# Side-chain choices for a nanobody against Kribbella barstar

The target is barstar, a barnase inhibitor, from Kribbella. The site considered here mixes helix, strand and loop, with aliphatic and aromatic side chains lying beside amides and charged groups. The chemical problem is to cover the nonpolar surface while giving new partners to any polar groups that lose their water.

Target sequence: MSYELVFWQQSASQTLDPESIYQELMDERGSVPGLNDIPVDAFLDALVASFPGASREANGASEWLTWVSPTQRAGLEVTWSRHHLRADCRGMSGDNMNRIVNVAIGLGCPLYDPQVGERFAFDGH

Starting nanobody sequence: EVQLLESGGGEVQPGGSLRLSCAASGFTLFLYIMSWYRQAPGKQREWVSTIVGVGSTEYAESVKGRFTISRDNAKNTLYLQMSSLRAEDTAVYYCAKETFNIFNPGTDRPSVDYWGQGTLVTVKP

Folding the sequences together gives this model.
């Protein structure tokens, strides 16, 4: 019951297909050419504002963001690098997942959905 | 609960200037795609300008160099500074909050989530 959402920001010169970018990012060593650094602190602040009760957690060198719904039936775990942010969504509604996507779009980081292999980029008007 | 309240419209001579404001409540303006649209009498509503959370701006060709979109995050307010106004700029101007609804009811394109009530700009002949 986990749904993975991945966000990154491409420079205008990047032409790799989204699945190739995703695979490089998940390698943990992935500095993928043509990706911009993302505004991680702004992104996390926006997620905390959107999901009251979310908190940054740490264990040693690891850091992540967590949120659990008031009924404890839905949960969100967020991890990141300088080039991407990943949200693992458990039991979350479509509306809640849209809230994450819209925060990310507002920060220039369109969605890649690895479950369907599709990137949902905002191309302007 | 979401409200967009436009102001600053009025009558102006050709070559004049106006600043439109859109006070937002019920959401954090800088987290979303925000746009200005306009509708002249008897015409379809047309896109004017967009600002996204990272501050990137875009303009319709007909207004480039004359209009500037901006925002004040502390006041949660969107602006459109209009200069070198022409008769063809006469329209009702609308503030718009745009969103992606990828999950429920699912779409792969942004759409206007909420419209303001509009403010009339009249450029005298």
């Amino acid at each position: 019951m986990s749904y993975e959402l991945v966000f990154w920001q491409q420079s205008a010169s990047q032409t790799l297909d989204p699945e190739s970018i995703y695979q490089e990012l998940m390698d943990e060593r992935g500095s993928v050419p043509g990706l911009n650094d993302i505004p991680v602190d702004a992104f996390l602040d926006a997620l905390v504002a959107s999901f009251p009760g979310a908190s940054r957690e740490a264990n040693g060198a690891s850091e992540w963001l967590t949120w659990v719904s008031p009924t404890q039936r839905a949960g969100l775990e967020v991890t990141w690098s300088r080039h991407h942010l990943r949200a693992d969504c458990r039991g979350m509604s479509g509306d809640n997942m849209n809230r994450i996507v819209n925060v990310a779009i507002g920060l220039g980081c369109p969605l890649y959905d690895p479950q369907v292999g599709e990137r949902f980029a905002f191309d302007g008007h | 609960e979401v409200q967009l309240l436009e102001s600053g419209g009025g009558e102006v001579q050709p070559g004049g200037s106006l600043r439109l404001s859109c006070a937002a409540s019920g959401f954090t303006l800088f987290l979303y795609i925000m746009s200005w649209y306009r509708q002249a009498p008897g015409k379809q509503r047309e896109w004017v300008s967009t600002i996204v959370g990272v501050g990137s701006t875009e303009y319709a060709e007909s207004v480039k160099g004359r209009f500037t979109i901006s925002r004040d995050n502390a006041k949660n307010t969107l602006y459109l500074q209009m200069s070198s106004l022409r008769a063809e700029d006469t329209a009702v101007y609308y503030c718009a909050k745009e969103t992606f609804n990828i999950f429920n009811p699912g779409t792969d394109r942004p759409s206007v989530d909420y419209w303001g009530q509009g403010t009339l700009v009249t450029v005298k002949p």

Every structure and binding outcome here comes from prediction, and none has been measured. Residues are numbered sequentially along each chain, with no antibody numbering scheme. Each step makes one mutation in the binder and compares it with the best design so far. At first that is the starting design, which cannot be placed on the target with confidence.

## Step 1: F103->R

Introduce F103->R in CDR3 and what you get is a predicted decline in binding. An aromatic ring gives way to a long, positively charged side chain. Neither version has a reliable pose, so there are no contacts to explain the difference, and the starting design stays.

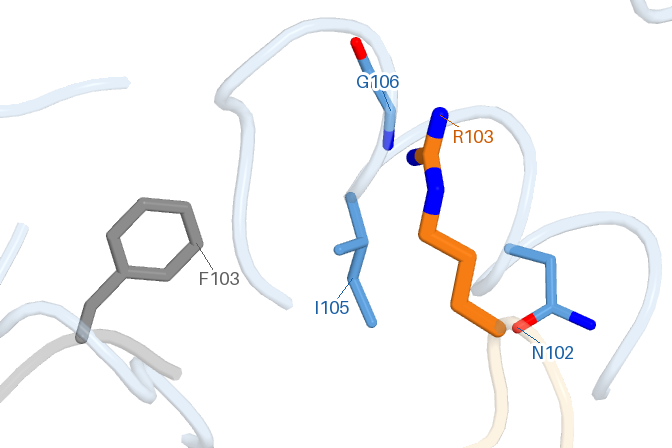
F103->R near target N102, I105 and G106, with the old binder laid onto the new pose, the old side chain in gray, the new one in orange and target residues in blue. Only one of the repeated predictions is pictured each time, with dashes for its possible hydrogen bonds; the text follows the consensus of the predictions, so the two can differ.

## Step 2: N101->L

With N101->L on the binder, predicted binding is down against the starting design. Leucine replaces a CDR3 amide with a hydrocarbon of similar size, giving up the side chain's ability to hydrogen bond. The placement is uncertain both before and after, which leaves the cause open. The binder keeps N101.

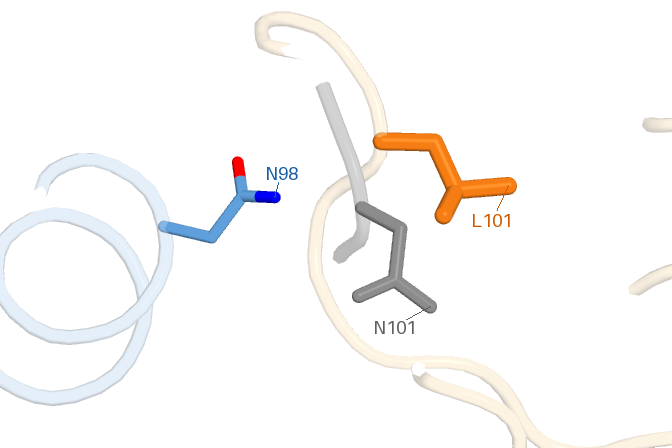
N101->L on the binder, shown with target N98.

## Step 3: E58->R

Adding E58->R to the binder should make binding weaker. The mutation reverses a charge in CDR2, but with no trustworthy pose for either design, the result cannot be tied to any charge on the target. It is not carried forward.

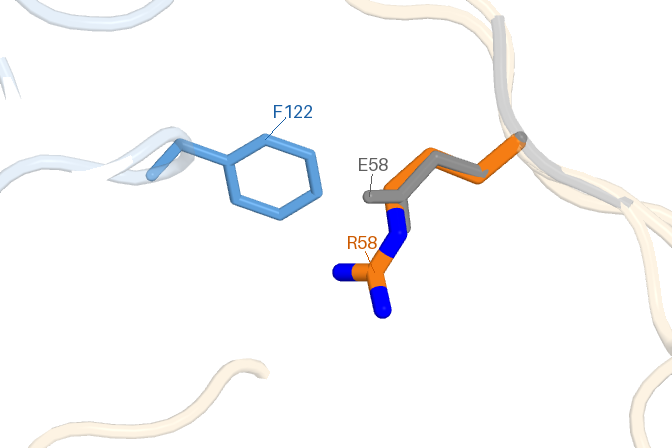
E58->R with target F122, the old binder laid onto the new pose.

## Step 4: F100->V

In mutant F100->V, predicted binding to the target is enhanced. The binder now takes a well-defined pose, in which the backbone of V100 in CDR3 hydrogen bonds to target N102 and its side chain rests against target I105 and F122.

Both residues are hydrophobic, so size and shape are the likely difference. A compact valine may let the loop approach the target helix where a phenyl ring would obstruct it. This variant becomes the best design so far.

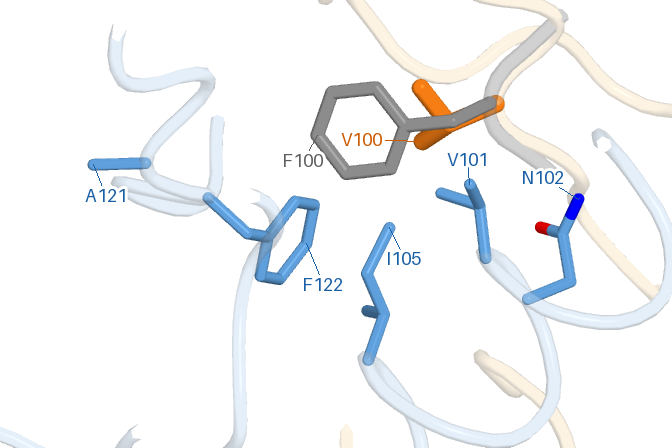
F100->V among target V101, N102, I105, A121 and F122.

## Step 5: F103->R

Introduce F103->R into the design carrying V100 and the result is a steep decline in predicted binding. Before the mutation, F103 lies against target Y3, L5, G94, M97, N98 and L111, and its backbone hydrogen bonds to target N98. Afterward the binder can no longer be placed reliably.

In this design the pose seems to depend on the ring covering that largely nonpolar patch, and arginine apparently does not make up the loss. The mutation is set aside.

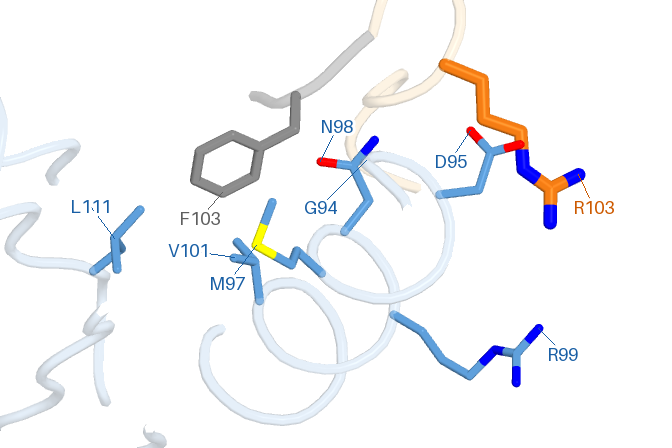
F103->R laid onto the earlier design's pose, with target residues including G94, M97, N98 and L111.

## Step 6: V100->N

V100->N on the binder sends predicted binding down relative to the best design so far. Valine offers nonpolar contact with target I105 and F122 along with its backbone bond to target N102, whereas the asparagine variant has no dependable pose.

Being smaller than phenylalanine is evidently not enough. An amide probably pays to shed its water beside those hydrophobic residues and gets little in return. V100 stays.

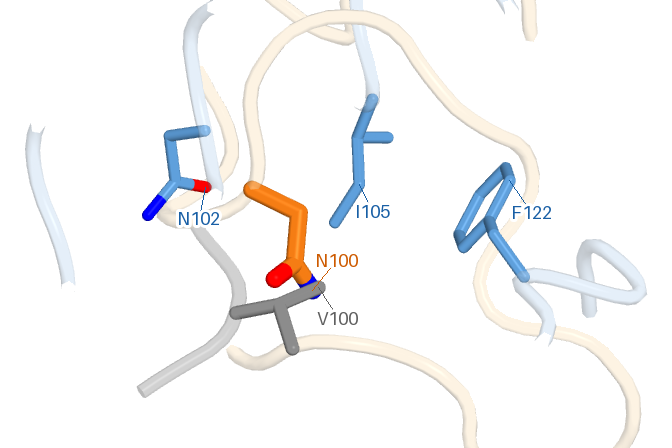
V100->N laid onto the earlier design's pose, beside target N102, I105 and F122.

## Step 7: P110->V

Adding P110->V to the binder is expected to make binding tighter. Proline and valine at this CDR3 position both lean on target F122, and the contacts that change lie elsewhere. Binder T50 now reaches target F122, binder V52 meets target I105, and binder T99 hydrogen bonds to target N102. Binder V100 gives up its contact with target I105.

Proline restricts the backbone, so replacing it may let the loop and neighboring CDR2 settle more closely while keeping a nonpolar group on the target ring. The best design so far now carries V100 and V110.

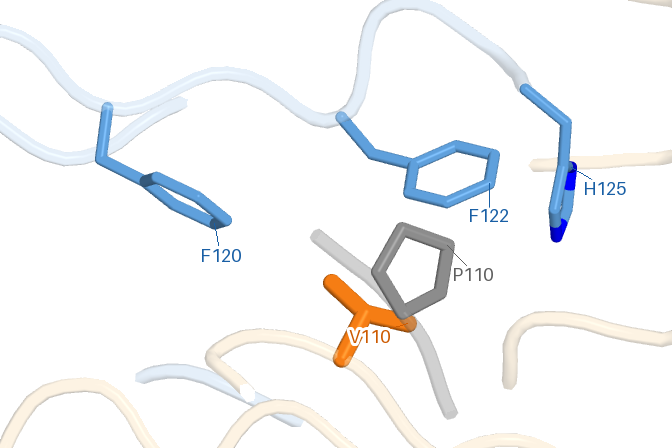
P110->V with target F120, F122 and H125.

## Step 8: N104->G

In mutant N104->G, computed binding is roughly preserved. N104 in CDR3 hydrogen bonds to target D95, while glycine only grazes target G94. Binder V100 regains target I105 but stops packing against target V101 and N102, and binder L31 leaves target A46.

The hydrogen bond appears to be worth little on balance, perhaps because water serves the aspartate about as well. With no clear gain, the binder retains N104.

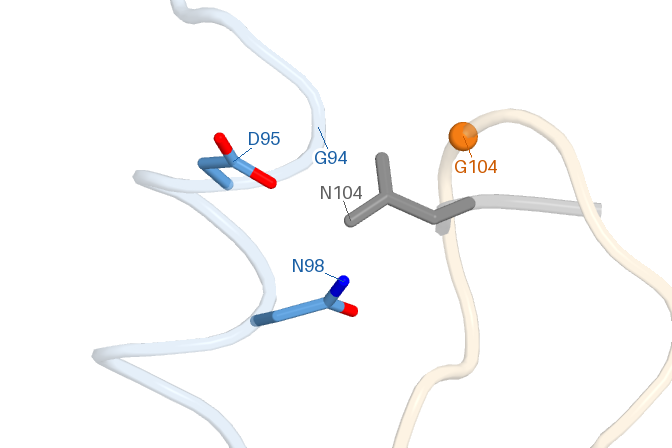
N104->G beside target G94, D95 and N98.

## Step 9: V100->T

Introduce V100->T and you get a large drop in predicted binding. In the best design so far, V100 nestles against target V101, N102 and F120, with its backbone bonded to target N102. With threonine, no convincing pose emerges.

Threonine has nearly the shape of valine, with a hydroxyl in place of one methyl, so polarity is the likely cause. Together with the phenylalanine and asparagine results, this suggests that the position needs a side chain both compact and nonpolar. V100 is kept.

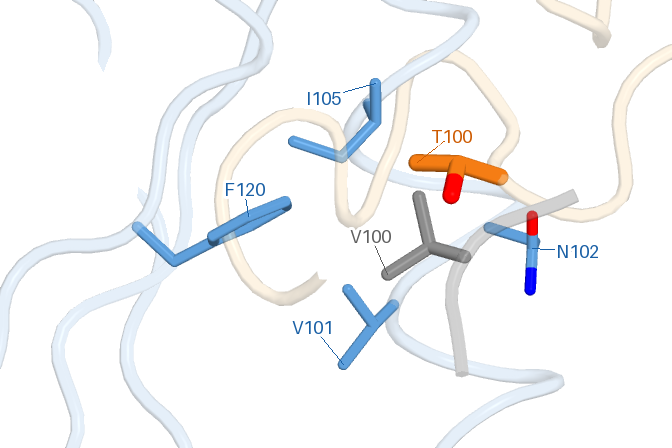
V100->T laid onto the earlier design's pose, with target V101, N102, I105 and F120.

## Step 10: S35->E

With S35->E on the binder, modelled binding is down against the best design so far. S35 in CDR1 only brushes target H125, and the longer glutamate does no more than brush target G124 and H125. Packing is lost between binder T50 and target F122, binder V100 and target F120, and binder I102 and target V101.

One possible cost is a carboxylate brought near the interface without a firm partner. The binder keeps S35.

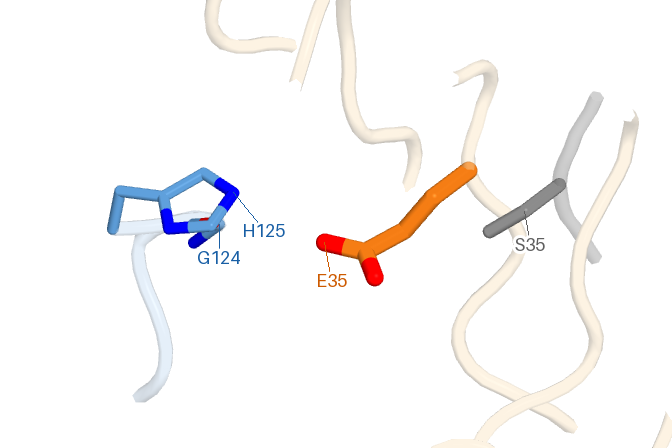
S35->E near target G124 and H125.

## Step 11: E98->H

Adding E98->H to the binder should leave predicted binding about the same. E98 in CDR3 hydrogen bonds to target H125, whereas histidine makes only glancing contact with target N102. That bond therefore looks dispensable.

Binder T50, V100 and I102 lose the same contacts as in step 10, this time without a clear penalty, so those losses alone are a poor explanation for the earlier decline. The mutation is not adopted.

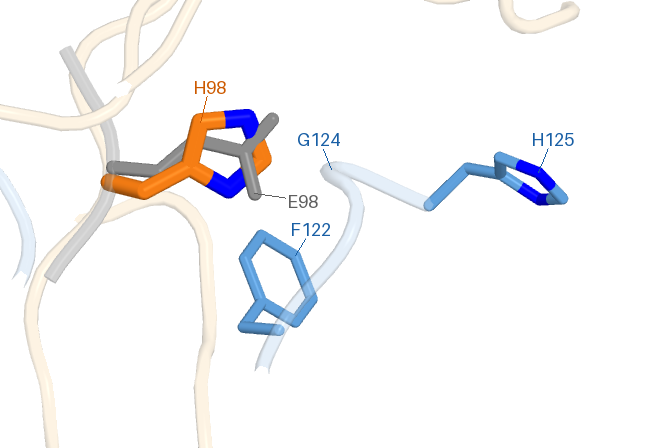
E98->H with target F122, G124 and H125.

## Step 12: I33->F

In mutant I33->F, predicted binding is diminished. Either side chain at this CDR1 position touches target I105 and F122, so the larger ring finds no new partner. Binder E58 ends up close to target D123, pairing two negative charges, and binder T50, V100 and I102 again lose the same contacts.

The extra bulk may nudge the binder into a less favorable position, with charge repulsion adding to the cost. I33 stays.

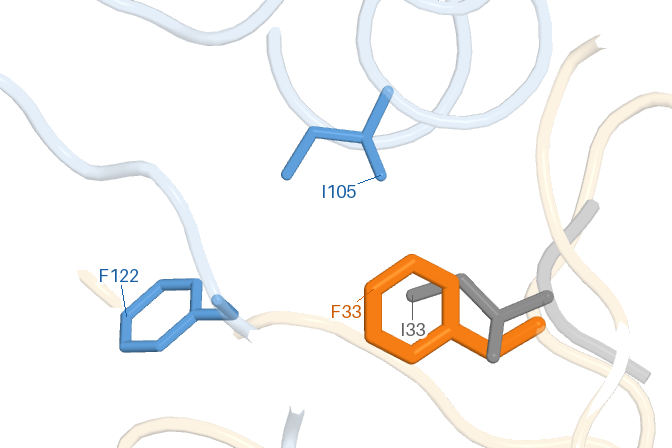
I33->F beside target I105 and F122.

## Step 13: R109->G

Introduce R109->G and the prediction is a decline in binding. R109 in CDR3 forms a salt bridge with target E118 and lies against target F120, while glycine holds no lasting contact. Binder V100 trades target F120 for I105, and binder I102 loses target V101.

Arginine can serve an acid and an aromatic ring at once, and losing both plausibly hurts. Glycine may also loosen the loop, and this mutation cannot separate those effects. R109 is retained.

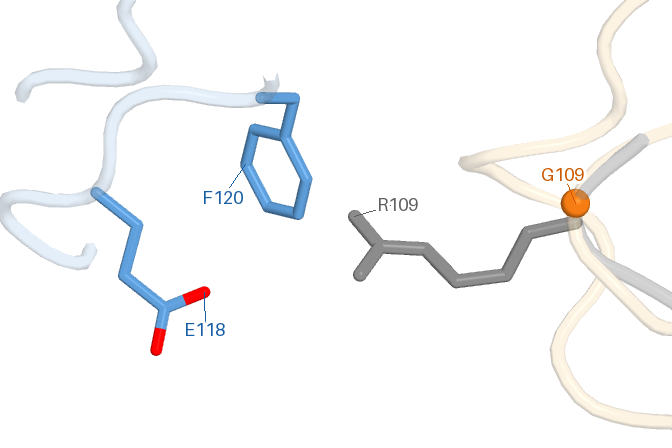
R109->G with target E118 and F120.

## Step 14: F103->R

With F103->R on the binder carrying V100 and V110, predicted binding is sharply up against the best design so far. F103 contacts target Y3, L5, G94, M97, N98, V101 and L111, with a backbone hydrogen bond to target N98. Arginine keeps only target Y3 and M97 from that set and adds a hydrogen bond to the backbone of target M92.

The pose also shifts. The backbone of binder F30 gains a hydrogen bond to target N102, binder L31 moves from target A46 and L107 to target S50 and R99, and binder I33 lets go of target I105. Arginine's hydrocarbon stem probably preserves some packing while its tip reaches a polar partner, though the gain may owe as much to the rearranged CDR1.

The same mutation fares worse in step 1 and far worse in step 5. Only P110->V separates this background from that of step 5, so the benefit depends on V110, perhaps because the loop cannot adopt this arrangement with proline present. R103 is carried forward.

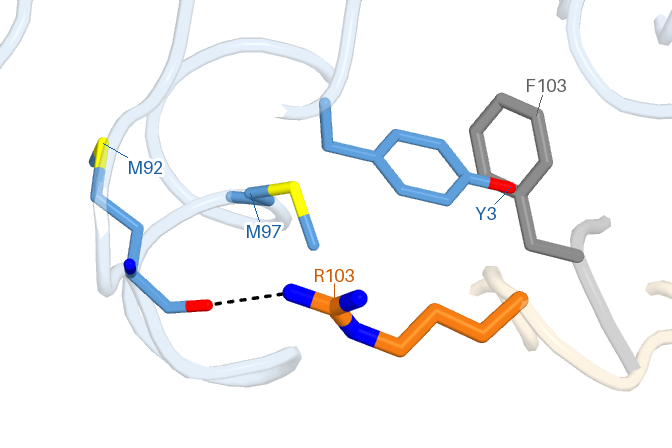
F103->R with target Y3, M92 and M97, the old binder laid onto the new pose.

## Step 15: V110->F

Adding V110->F to the binder is predicted to make binding much weaker. Valine sits against target F120 and F122, and phenylalanine keeps both while also reaching target I105. Binder R109 gains a salt bridge with target D113, and binder V52 loses contact with target N102.

These contacts do not explain so large a decline. The ring may strain the fit of the loop, but that is conjecture. V110 stays.

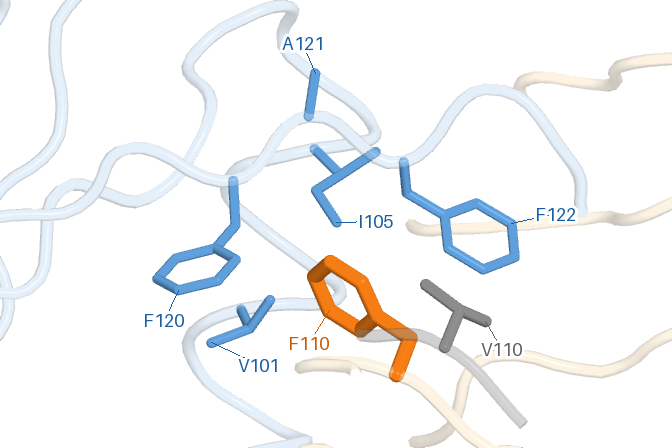
V110->F among target V101, I105, F120, A121 and F122.

## The design with F100->V, P110->V and F103->R

The best design overall is the one from step 14. Its predicted binding is far better than that of the start, and its interface is modelled with confidence.

Final nanobody sequence: EVQLLESGGGEVQPGGSLRLSCAASGFTLFLYIMSWYRQAPGKQREWVSTIVGVGSTEYAESVKGRFTISRDNAKNTLYLQMSSLRAEDTAVYYCAKETVNIRNPGTDRVSVDYWGQGTLVTVKP

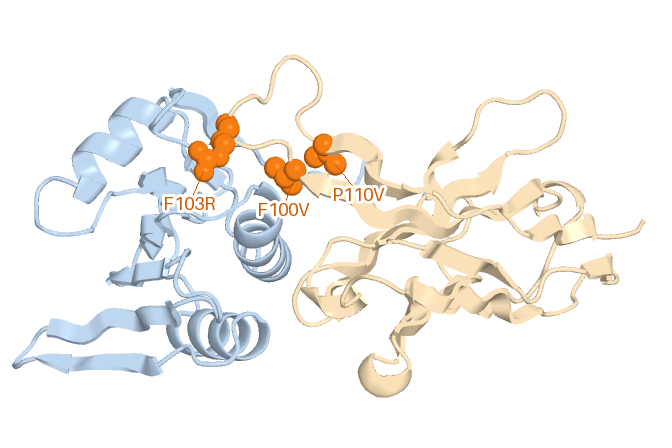
The whole final complex, with the target in pale blue, the binder in pale orange and the side chains that differ from the start as orange spheres.

## What this target wants from a binder

The predictions favor a CDR3 that brings compact nonpolar side chains to the target's phenylalanines. Binder V100 covers target V101 and F120, and binder V110 covers target F120 and F122. Binder R109 also rests on target F120 and is preferred to glycine, although its salt bridge to target E118 is absent from the final pose. Binder I102 and R103 meet target Y3 and M97, with the arginine bonded to the backbone of target M92. Among the backgrounds tried, that arginine is favored only when both valines are present.

The polar residues of the target helix find partners in the model. Target N102 hydrogen bonds to the backbones of binder F30, L31 and G53, and target N98 to binder T99 and the backbone of binder V100. Target D95 pairs with binder Y32 and K97. Around them, binder I33 and T50 flank target F122, binder V52 meets target I105, and framework residues Y37 and W47 of the binder engage target H125. Most of these binder positions are never varied, so their individual worth is untested.

The predictions argue against phenylalanine at binder positions 33, 100 and 110, polar side chains at 100, and glutamate at 35. The hydrogen bonds of binder E98 and N104 appear expendable in the design where they are tested. Overall, they favor modest hydrophobic side chains that fit over larger ones that touch more of the target, and they support trying a rejected mutation again once the loop around it has changed.